# Tuning a nanobody against an EthD domain-containing protein

The target was an EthD domain-containing protein: MAKLVALYNVPADRNAFDAYYFEKHIPLAKSIPGLRRYEVSVGSVASAKGESPYALAAILSFDSLDALQQAMTTPEAAATTADLQNFAQAGVELLVFDTKEV

The starting binder was a nanobody: QWQLVESGGGLVQAGGSLRLSCTASGFTFSKVYVAWYRQTAGNEREWVAFINFLGLILYAKSVKGRFTISRDNAKNTVYLQMNSLKPEDTAVYYCATVTYDPERGEIYDYWGQGTPVTVSS

Backbone model:
């Protein structure tokens, strides 16, 4: 499976971030074709190097890297990406990689 | 009103280079997210490259390593540098973006008129 991981920086207003993310952003992101699994972190995002700069980690799973790349070109994925500007002003890091079970 | 204008297409010899530009004009709902597509006669549009406002860049397998997408936010312009061009790259190239209205839950597509690229052998 391939993964798109979103690491959201600590926002200025955590309550506004959570409200928009769970009520507006997640339903939009769920419309992405080929999305198999959508997981978000619960509680704090811990770091071995001290305080984490991240408030929330999201993991979106696709069947393959090709499937993820095709999904990213759909209107639904484009809209989901554009929507980040509405709540993730503190920043977000997007990571994309393929996986295999070991 | 939103408009996308492609430029930079033309005729080039195989192995040559072209730089395409996509300039957005009008008001902005959100940050410009740009994808490049290409189309040959009688075929569906093929995705080529993508860049989002966070700098995530993806390429179709057929162009990876030869094409480079980049963005100039001050000019509201996205570029596609096309190197090592092949006859198979001959197509009309389109840039596209989307906006999203969260109040209405609606997705709006915007497309340019296209810029033709011909790669001769």
């Amino acid at each position: 499976m391939a993964k798109l991981v979103a690491l959201y920086n600590v926002p200025a207003d955590r309550n506004a971030f959570d409200a928009y993310y769970f009520e507006k952003h997640i339903p939009l992101a769920k419309s992405i074709p080929g999305l198999r699994r959508y997981e978000v972190s619960v509680g704090s995002v811990a770091s071995a190097k001290g305080e984490s700069p991240y408030a929330l980690a999201a993991i979106l799973s696709f069947d393959s890297l090709d499937a993820l790349q095709q999904a990213m070109t759909t209107p639904e994925a484009a809209a989901t990406t554009a929507d980040l500007q509405n709540f993730a002003q503190a920043g977000v890091e997007l990571l994309v990689f393929d996986t295999k079970e070991v | 009103q939103w408009q996308l204008v492609e430029s930079g297409g033309g005729l080039v010899q195989a192995g040559g280079s072209l730089r395409l530009s996509c300039t957005a004009s009008g008001f902005t709902f959100s940050k410009v997210y740009v994808a490049w597509y290409r189309q040959t006669a009688g075929n569906e549009r093929e995705w080529v490259a993508f860049i989002n406002f966070l700098g995530l860049i993806l390429y179709a397998k057929s162009v990876k390593g030869r094409f480079t997408i980049s963005r100039d936010n001050a000019k509201n312009t996205v570029y596609l540098q096309m190197n090592s061009l092949k006859p198979e790259d001959t197509a009309v190239y389109y840039c596209a973006t989307v906006t999203y209205d969260p109040e209405r839950g609606e997705i709006y597509d915007y497309w340019g008129q296209g810029t033709p690229v011909t790669v001769s052998s």

The site was mostly helical, running from target D66 to N86, with L28 nearby and a hydrophobic strand patch at V92, L94 and V96. The binder's CDR2 loop covered that patch and reached target Q69, M72, T81 and L84. CDR3 lay against target L28, P75, A78, A79 and D83, and CDR1 also met A78. Numbering is sequential along each chain and follows no antibody scheme.

All structures and outcomes here were computed, and none was measured in an experiment. Each trial was compared with its parent, the best design up to that point.

## 1. D109E

The D109E variant was predicted to gain affinity and became the parent. In CDR3, aspartate had only grazed target P75, whereas glutamate, one methylene longer, rested against the proline ring. Binder K61 also formed a salt bridge with target D66. The extra reach may have helped the binder settle, though neither contact was shown to be the cause.

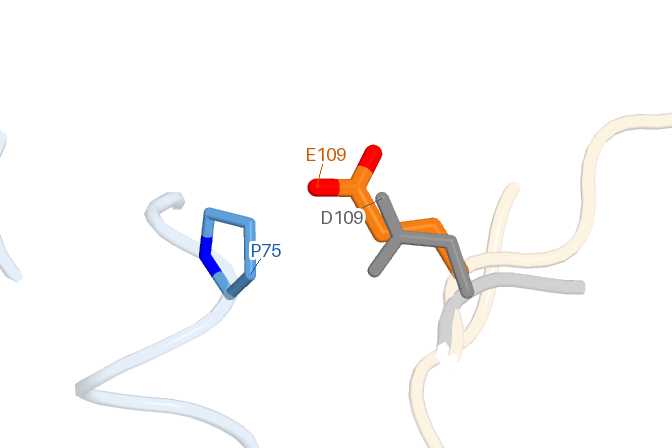
D109E beside target P75, with the old side chain gray, the new one orange and target residues blue. Throughout, dashed lines are the polar contacts of just the one model drawn; the description keeps to bonds found in a majority of the models.

## 2. I107V and E109F

Swapping in I107V and E109F gave a much weaker predicted binder, and the parent stayed. These CDR3 positions had both touched target P75, with I107 also covering E76 and A79. The variant could not be placed reliably on the target, so its contacts were unknown. Valine's shorter reach or phenylalanine's bulk could have been responsible.

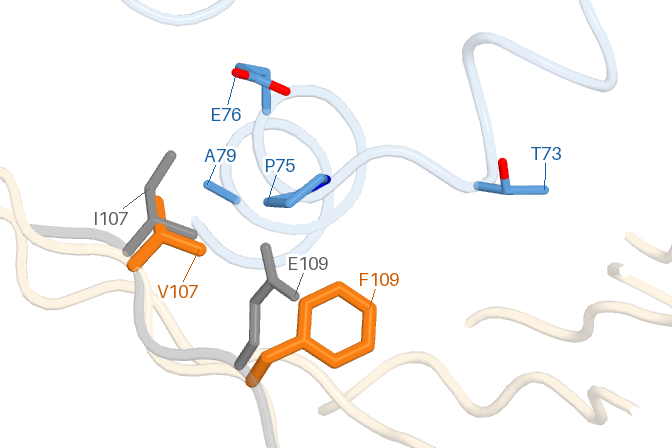
I107V and E109F with target T73, P75, E76 and A79.

## 3. Y33D

Predicted binding after Y33D was about the same, so the parent was kept. In CDR1, the small aspartate touched target A78 as tyrosine had, suggesting that the ring was dispensable. Binder F53 lost contact with target Q85, and the salt bridge from binder K61 to target D66 opened, at no evident net cost.

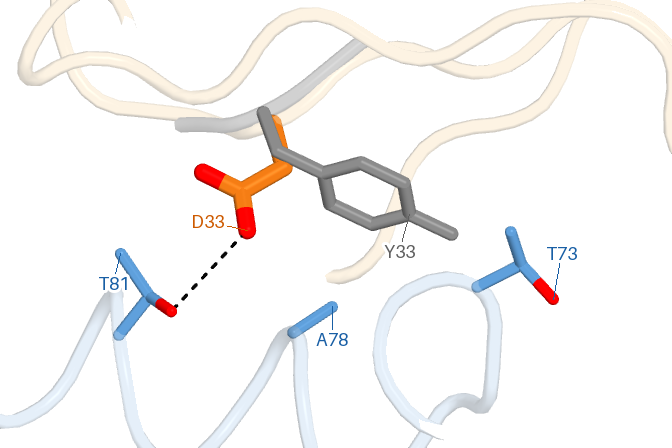
Y33D with target T73, A78 and T81.

## 4. Y59F

Y59F was evaluated for its effect on binding, and the prediction was neutral, leaving the parent in place. This CDR2 residue made a backbone hydrogen bond to target Q69 before and after the mutation. A backbone bond does not need the tyrosine hydroxyl, which probably explains the tolerance.

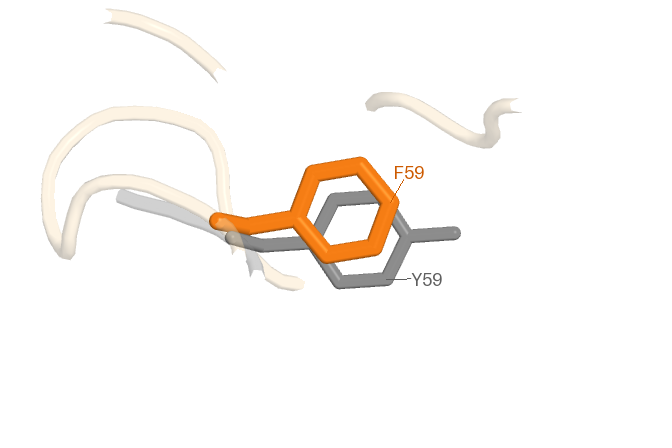
Y59F, with no target residue near enough to be drawn.

## 5. Y59I and Y100F

The variant with Y59I and Y100F was predicted to roughly match the parent's affinity and was not carried forward. Binder I59 only brushed target Q69, without the backbone bond. In CDR3, Y100 had spanned target L28, A79 and D83, whereas F100 kept only A79.

Elsewhere, binder Y33 reached target T73 and binder L58 reached target V96. Binder Y37 and W47 let go of T73, and K61 lost its salt bridge. Gains and losses may have offset each other.

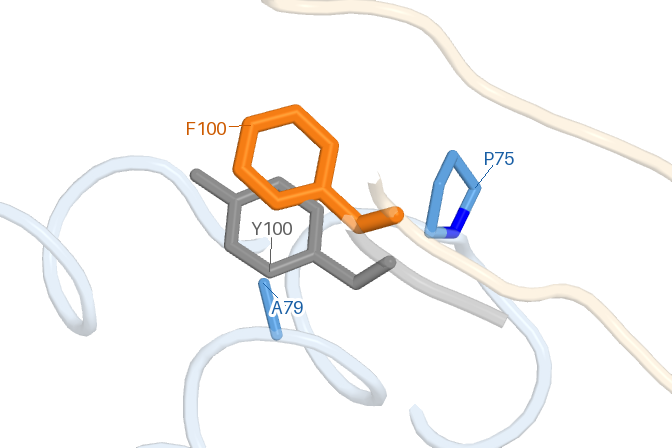
Y100F with target P75 and A79, the old binder laid onto the new pose.

## 6. E109Q

Swapping in E109Q left an about equally good binder in the prediction, and E109 stayed. Glutamine has glutamate's length without its charge, so length may have mattered more here. Yet it only skimmed target P75, as the original aspartate had, so that contact alone did not explain the series.

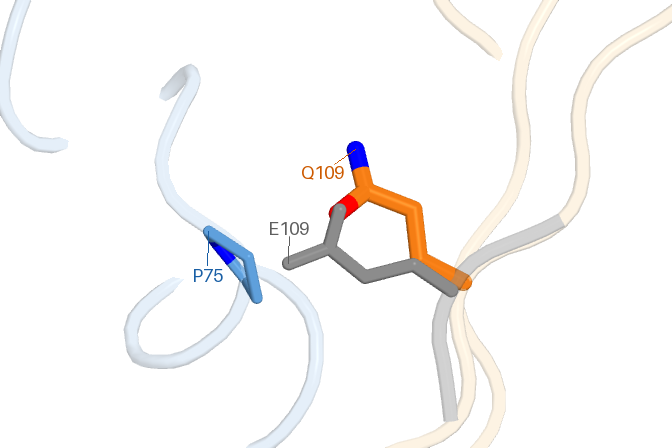
E109Q beside target P75.

## 7. N52D

Modelled binding after N52D was essentially unchanged, and the parent was retained. Asparagine and aspartate have nearly the same shape, and each leaned on target T81 from CDR2. This spot apparently accepted a negative charge without benefiting from it.

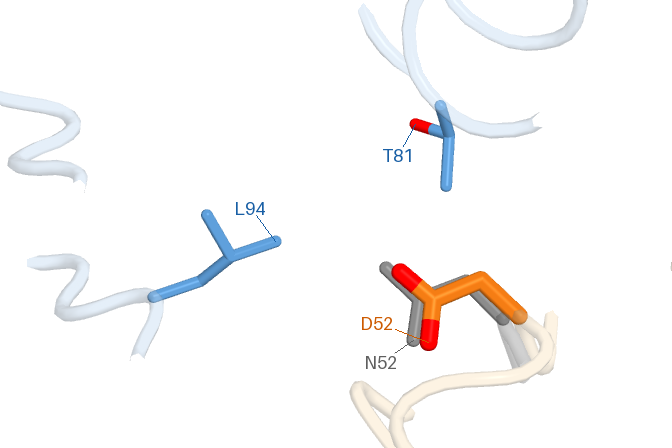
N52D with target T81 and L94.

## 8. Y33D and L58F

Y33D and L58F were evaluated together, and the prediction was favorable, so both entered the parent. In CDR2, L58 had touched target Q69 and M72, and the larger phenylalanine extended to the hydrophobic L68 and V96. Binder D33 kept target A78 and now sat against T81, hydrogen bonding to it. Binder F53 lost target Q85.

Y33D alone had been neutral, so the gain appeared to need L58F. Whether L58F would have sufficed was not tested.

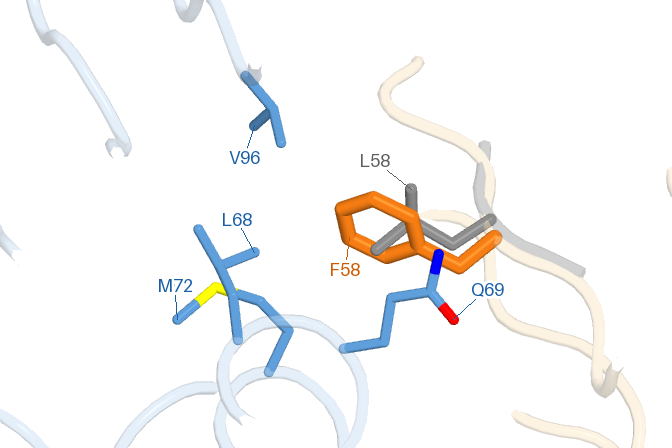
L58F with target L68, Q69, M72 and V96.

## 9. Y100N

The Y100N variant was predicted to lose affinity and was set aside. Asparagine held target A79 but fell short of L28 and D83. Binder D33 and V98 drew back from target T81 and A79, respectively, and binder Y37 lost its hydrogen bond to the target T73 backbone, although binder F53 regained target Q85.

Phenylalanine had also kept only A79, yet was tolerated alongside Y59I. This suggested that an aromatic ring mattered here beyond the particular residues it touched.

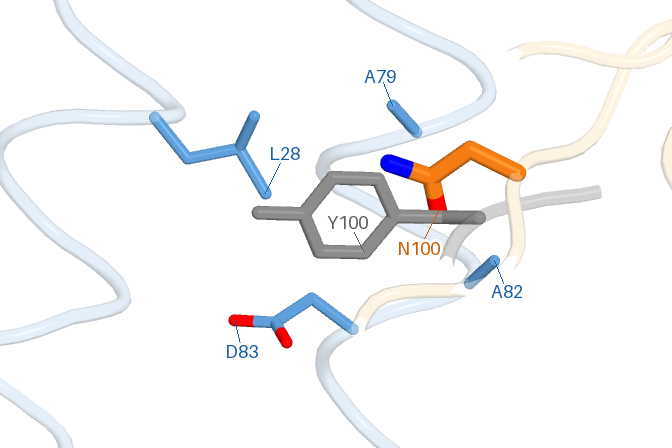
Y100N with target L28, A79, A82 and D83.

## 10. F58S

Swapping in F58S left predicted binding about as strong as before, and F58 was kept. Serine gave up the ring's packing against target L68, Q69, M72 and V96 but hydrogen bonded to Q69. The polar bond may have compensated for the lost hydrophobic surface, giving this position another way to engage the target.

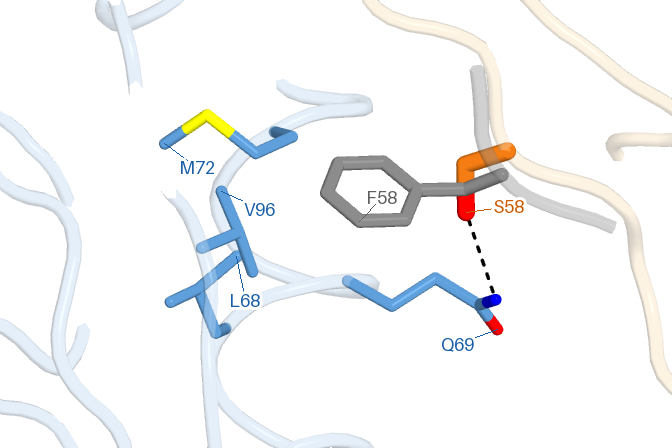
F58S with target L68, Q69, M72 and V96.

## 11. Y100D

Predicted binding after Y100D was far weaker, and the parent stood. Tyrosine had bridged target L28, A79 and D83, but aspartate made no lasting contact. Besides removing the ring, it probably brought a negative charge near target D83. That repulsion would explain why it fared worse than the similarly sized asparagine.

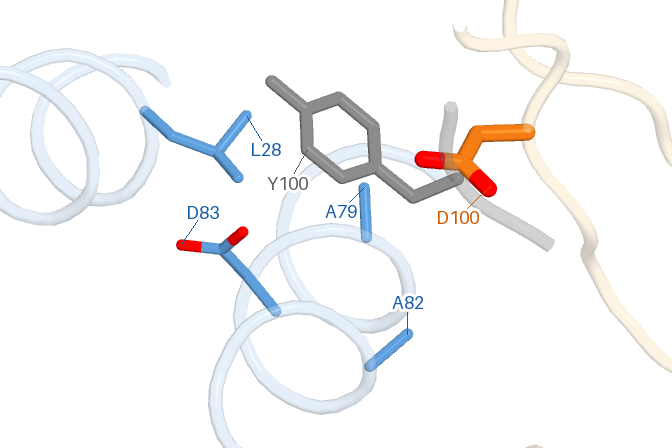
Y100D with target L28, A79, A82 and D83.

## 12. F50L

F50L was evaluated next, and the prediction was strongly favorable, making this variant the parent. In CDR2, phenylalanine had touched target M72 and T73, while leucine touched only M72. Binder L54 gained target L84, and binder D33 lost its hydrogen bond to target T81.

The smaller, still hydrophobic leucine may have let CDR2 seat more comfortably, though the contacts alone did not account for so large a gain.

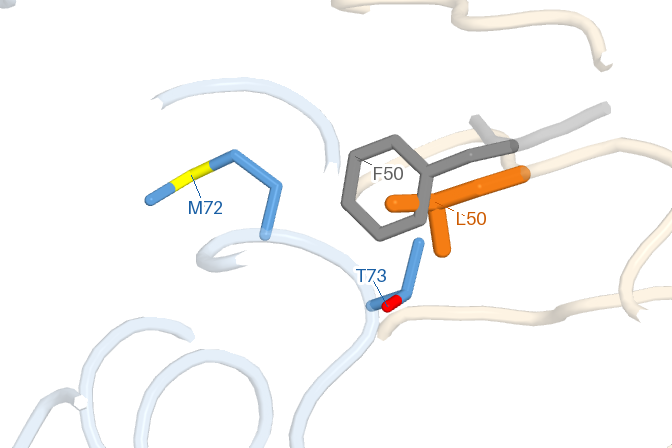
F50L with target M72 and T73.

## 13. L54F

The L54F variant was expected to lose affinity, so L54 remained. Both side chains reached from CDR2 to target L84, V92 and L94, and the contacts therefore offered no explanation. Possibly this hydrophobic patch fitted a branched leucine better than a broad, rigid ring.

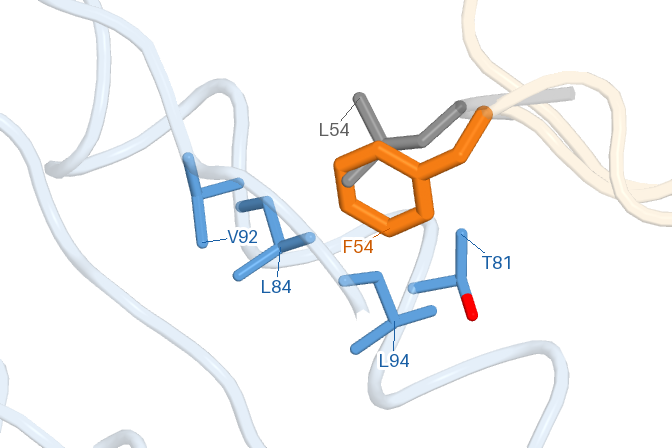
L54F with target T81, L84, V92 and L94.

## 14. K31I

Swapping in K31I gave a weaker predicted binder, and the mutation was dropped. Lysine and isoleucine each lay against target Q85 from CDR1, while binder D33 traded its packing against target T81 for a hydrogen bond. These small shifts left the cause unclear, although a flexible, polar-tipped lysine may suit a glutamine neighbor better.

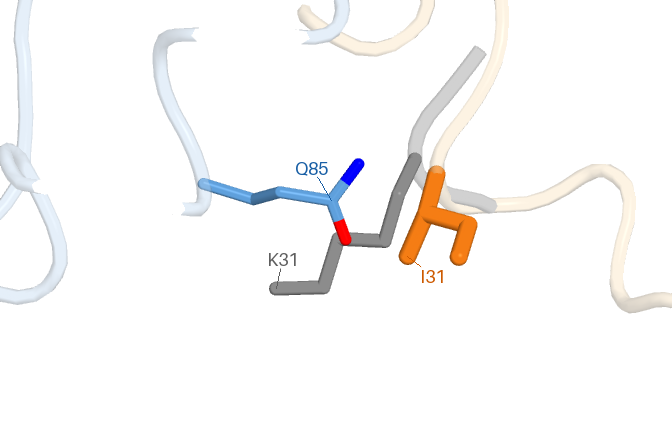
K31I beside target Q85.

## 15. K31A and D33Y

Computed binding after K31A and D33Y was weaker, and neither was kept. Where lysine had rested on target Q85, alanine only grazed A82 and Q85. The restored tyrosine kept target A78 but lost T81. Binder L50 and N52 picked up target T73 and T81, respectively, while binder L54 lost target L84. Either CDR1 mutation, or both, could have caused the decline.

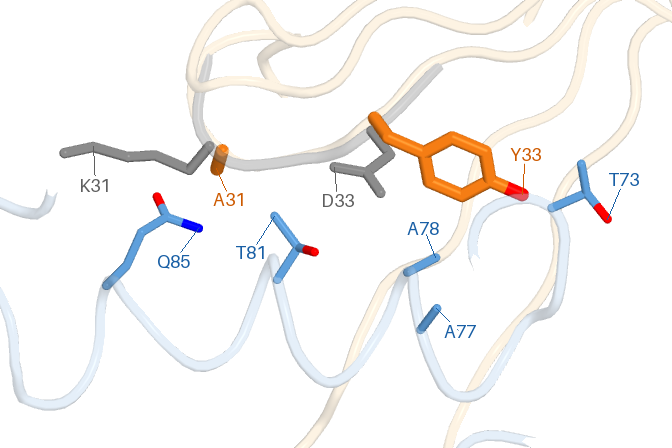
K31A and D33Y with target T73, A77, A78, T81 and Q85.

## 16. K31H and F58N

K31H and F58N were evaluated as a pair, and the prediction was strongly unfavorable, so the parent stayed. Binder H31 left target Q85 for L84 and made a backbone hydrogen bond to T81. Binder N58 found no stable partner where phenylalanine had covered target L68, Q69 and M72.

The whole binder shifted. Its T28, V32 and F53 reached target Q85, A82 and M72, respectively, while its D33 lost target T81 and its W47 lost target Q69 and T73. The new contacts apparently did not replace the old, and neither mutation could be blamed alone.

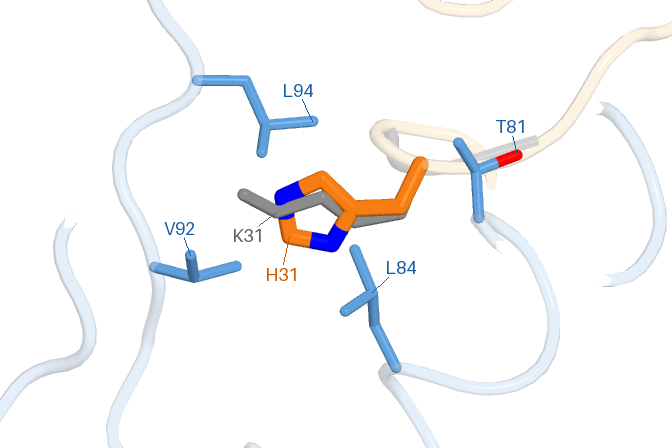
K31H with target T81, L84, V92 and L94, the old binder laid onto the new pose.

## The best design

The trial 12 variant, carrying Y33D, F50L, L58F and D109E, ranked best. It had a confidently modelled interface and was predicted to bind far better than the start.

Its sequence was: QWQLVESGGGLVQAGGSLRLSCTASGFTFSKVDVAWYRQTAGNEREWVALINFLGLIFYAKSVKGRFTISRDNAKNTVYLQMNSLKPEDTAVYYCATVTYDPERGEIYEYWGQGTPVTVSS

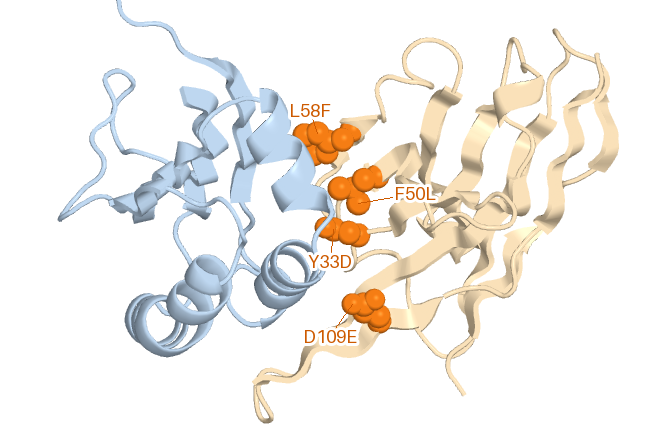
The final complex, with the target pale blue, the binder pale orange and side chains that differ from the start as orange spheres.

## What this target wants from a binder

The predictions favored well-sized hydrophobic side chains in the binder's CDR2. Leucine outranked phenylalanine at position 50, against target M72, and at 54, against target L84, V92 and L94. Binder F53 and L56 completed this surface but were never varied. Position 58 accepted either phenylalanine or a serine bonded to target Q69.

In CDR3, the predictions favored an aromatic ring at 100, over target A79, and the length of glutamate or glutamine at 109, near target P75. In CDR1, they favored lysine at 31, beside target Q85, while D33 was part of a gain only alongside F58. Binder positions 52 and 59 tolerated conservative changes.

The predictions argued against small polar residues at binder position 100, especially aspartate, and against isoleucine at 31. They also disfavored the pairs I107V with E109F, K31A with D33Y, and K31H with F58N.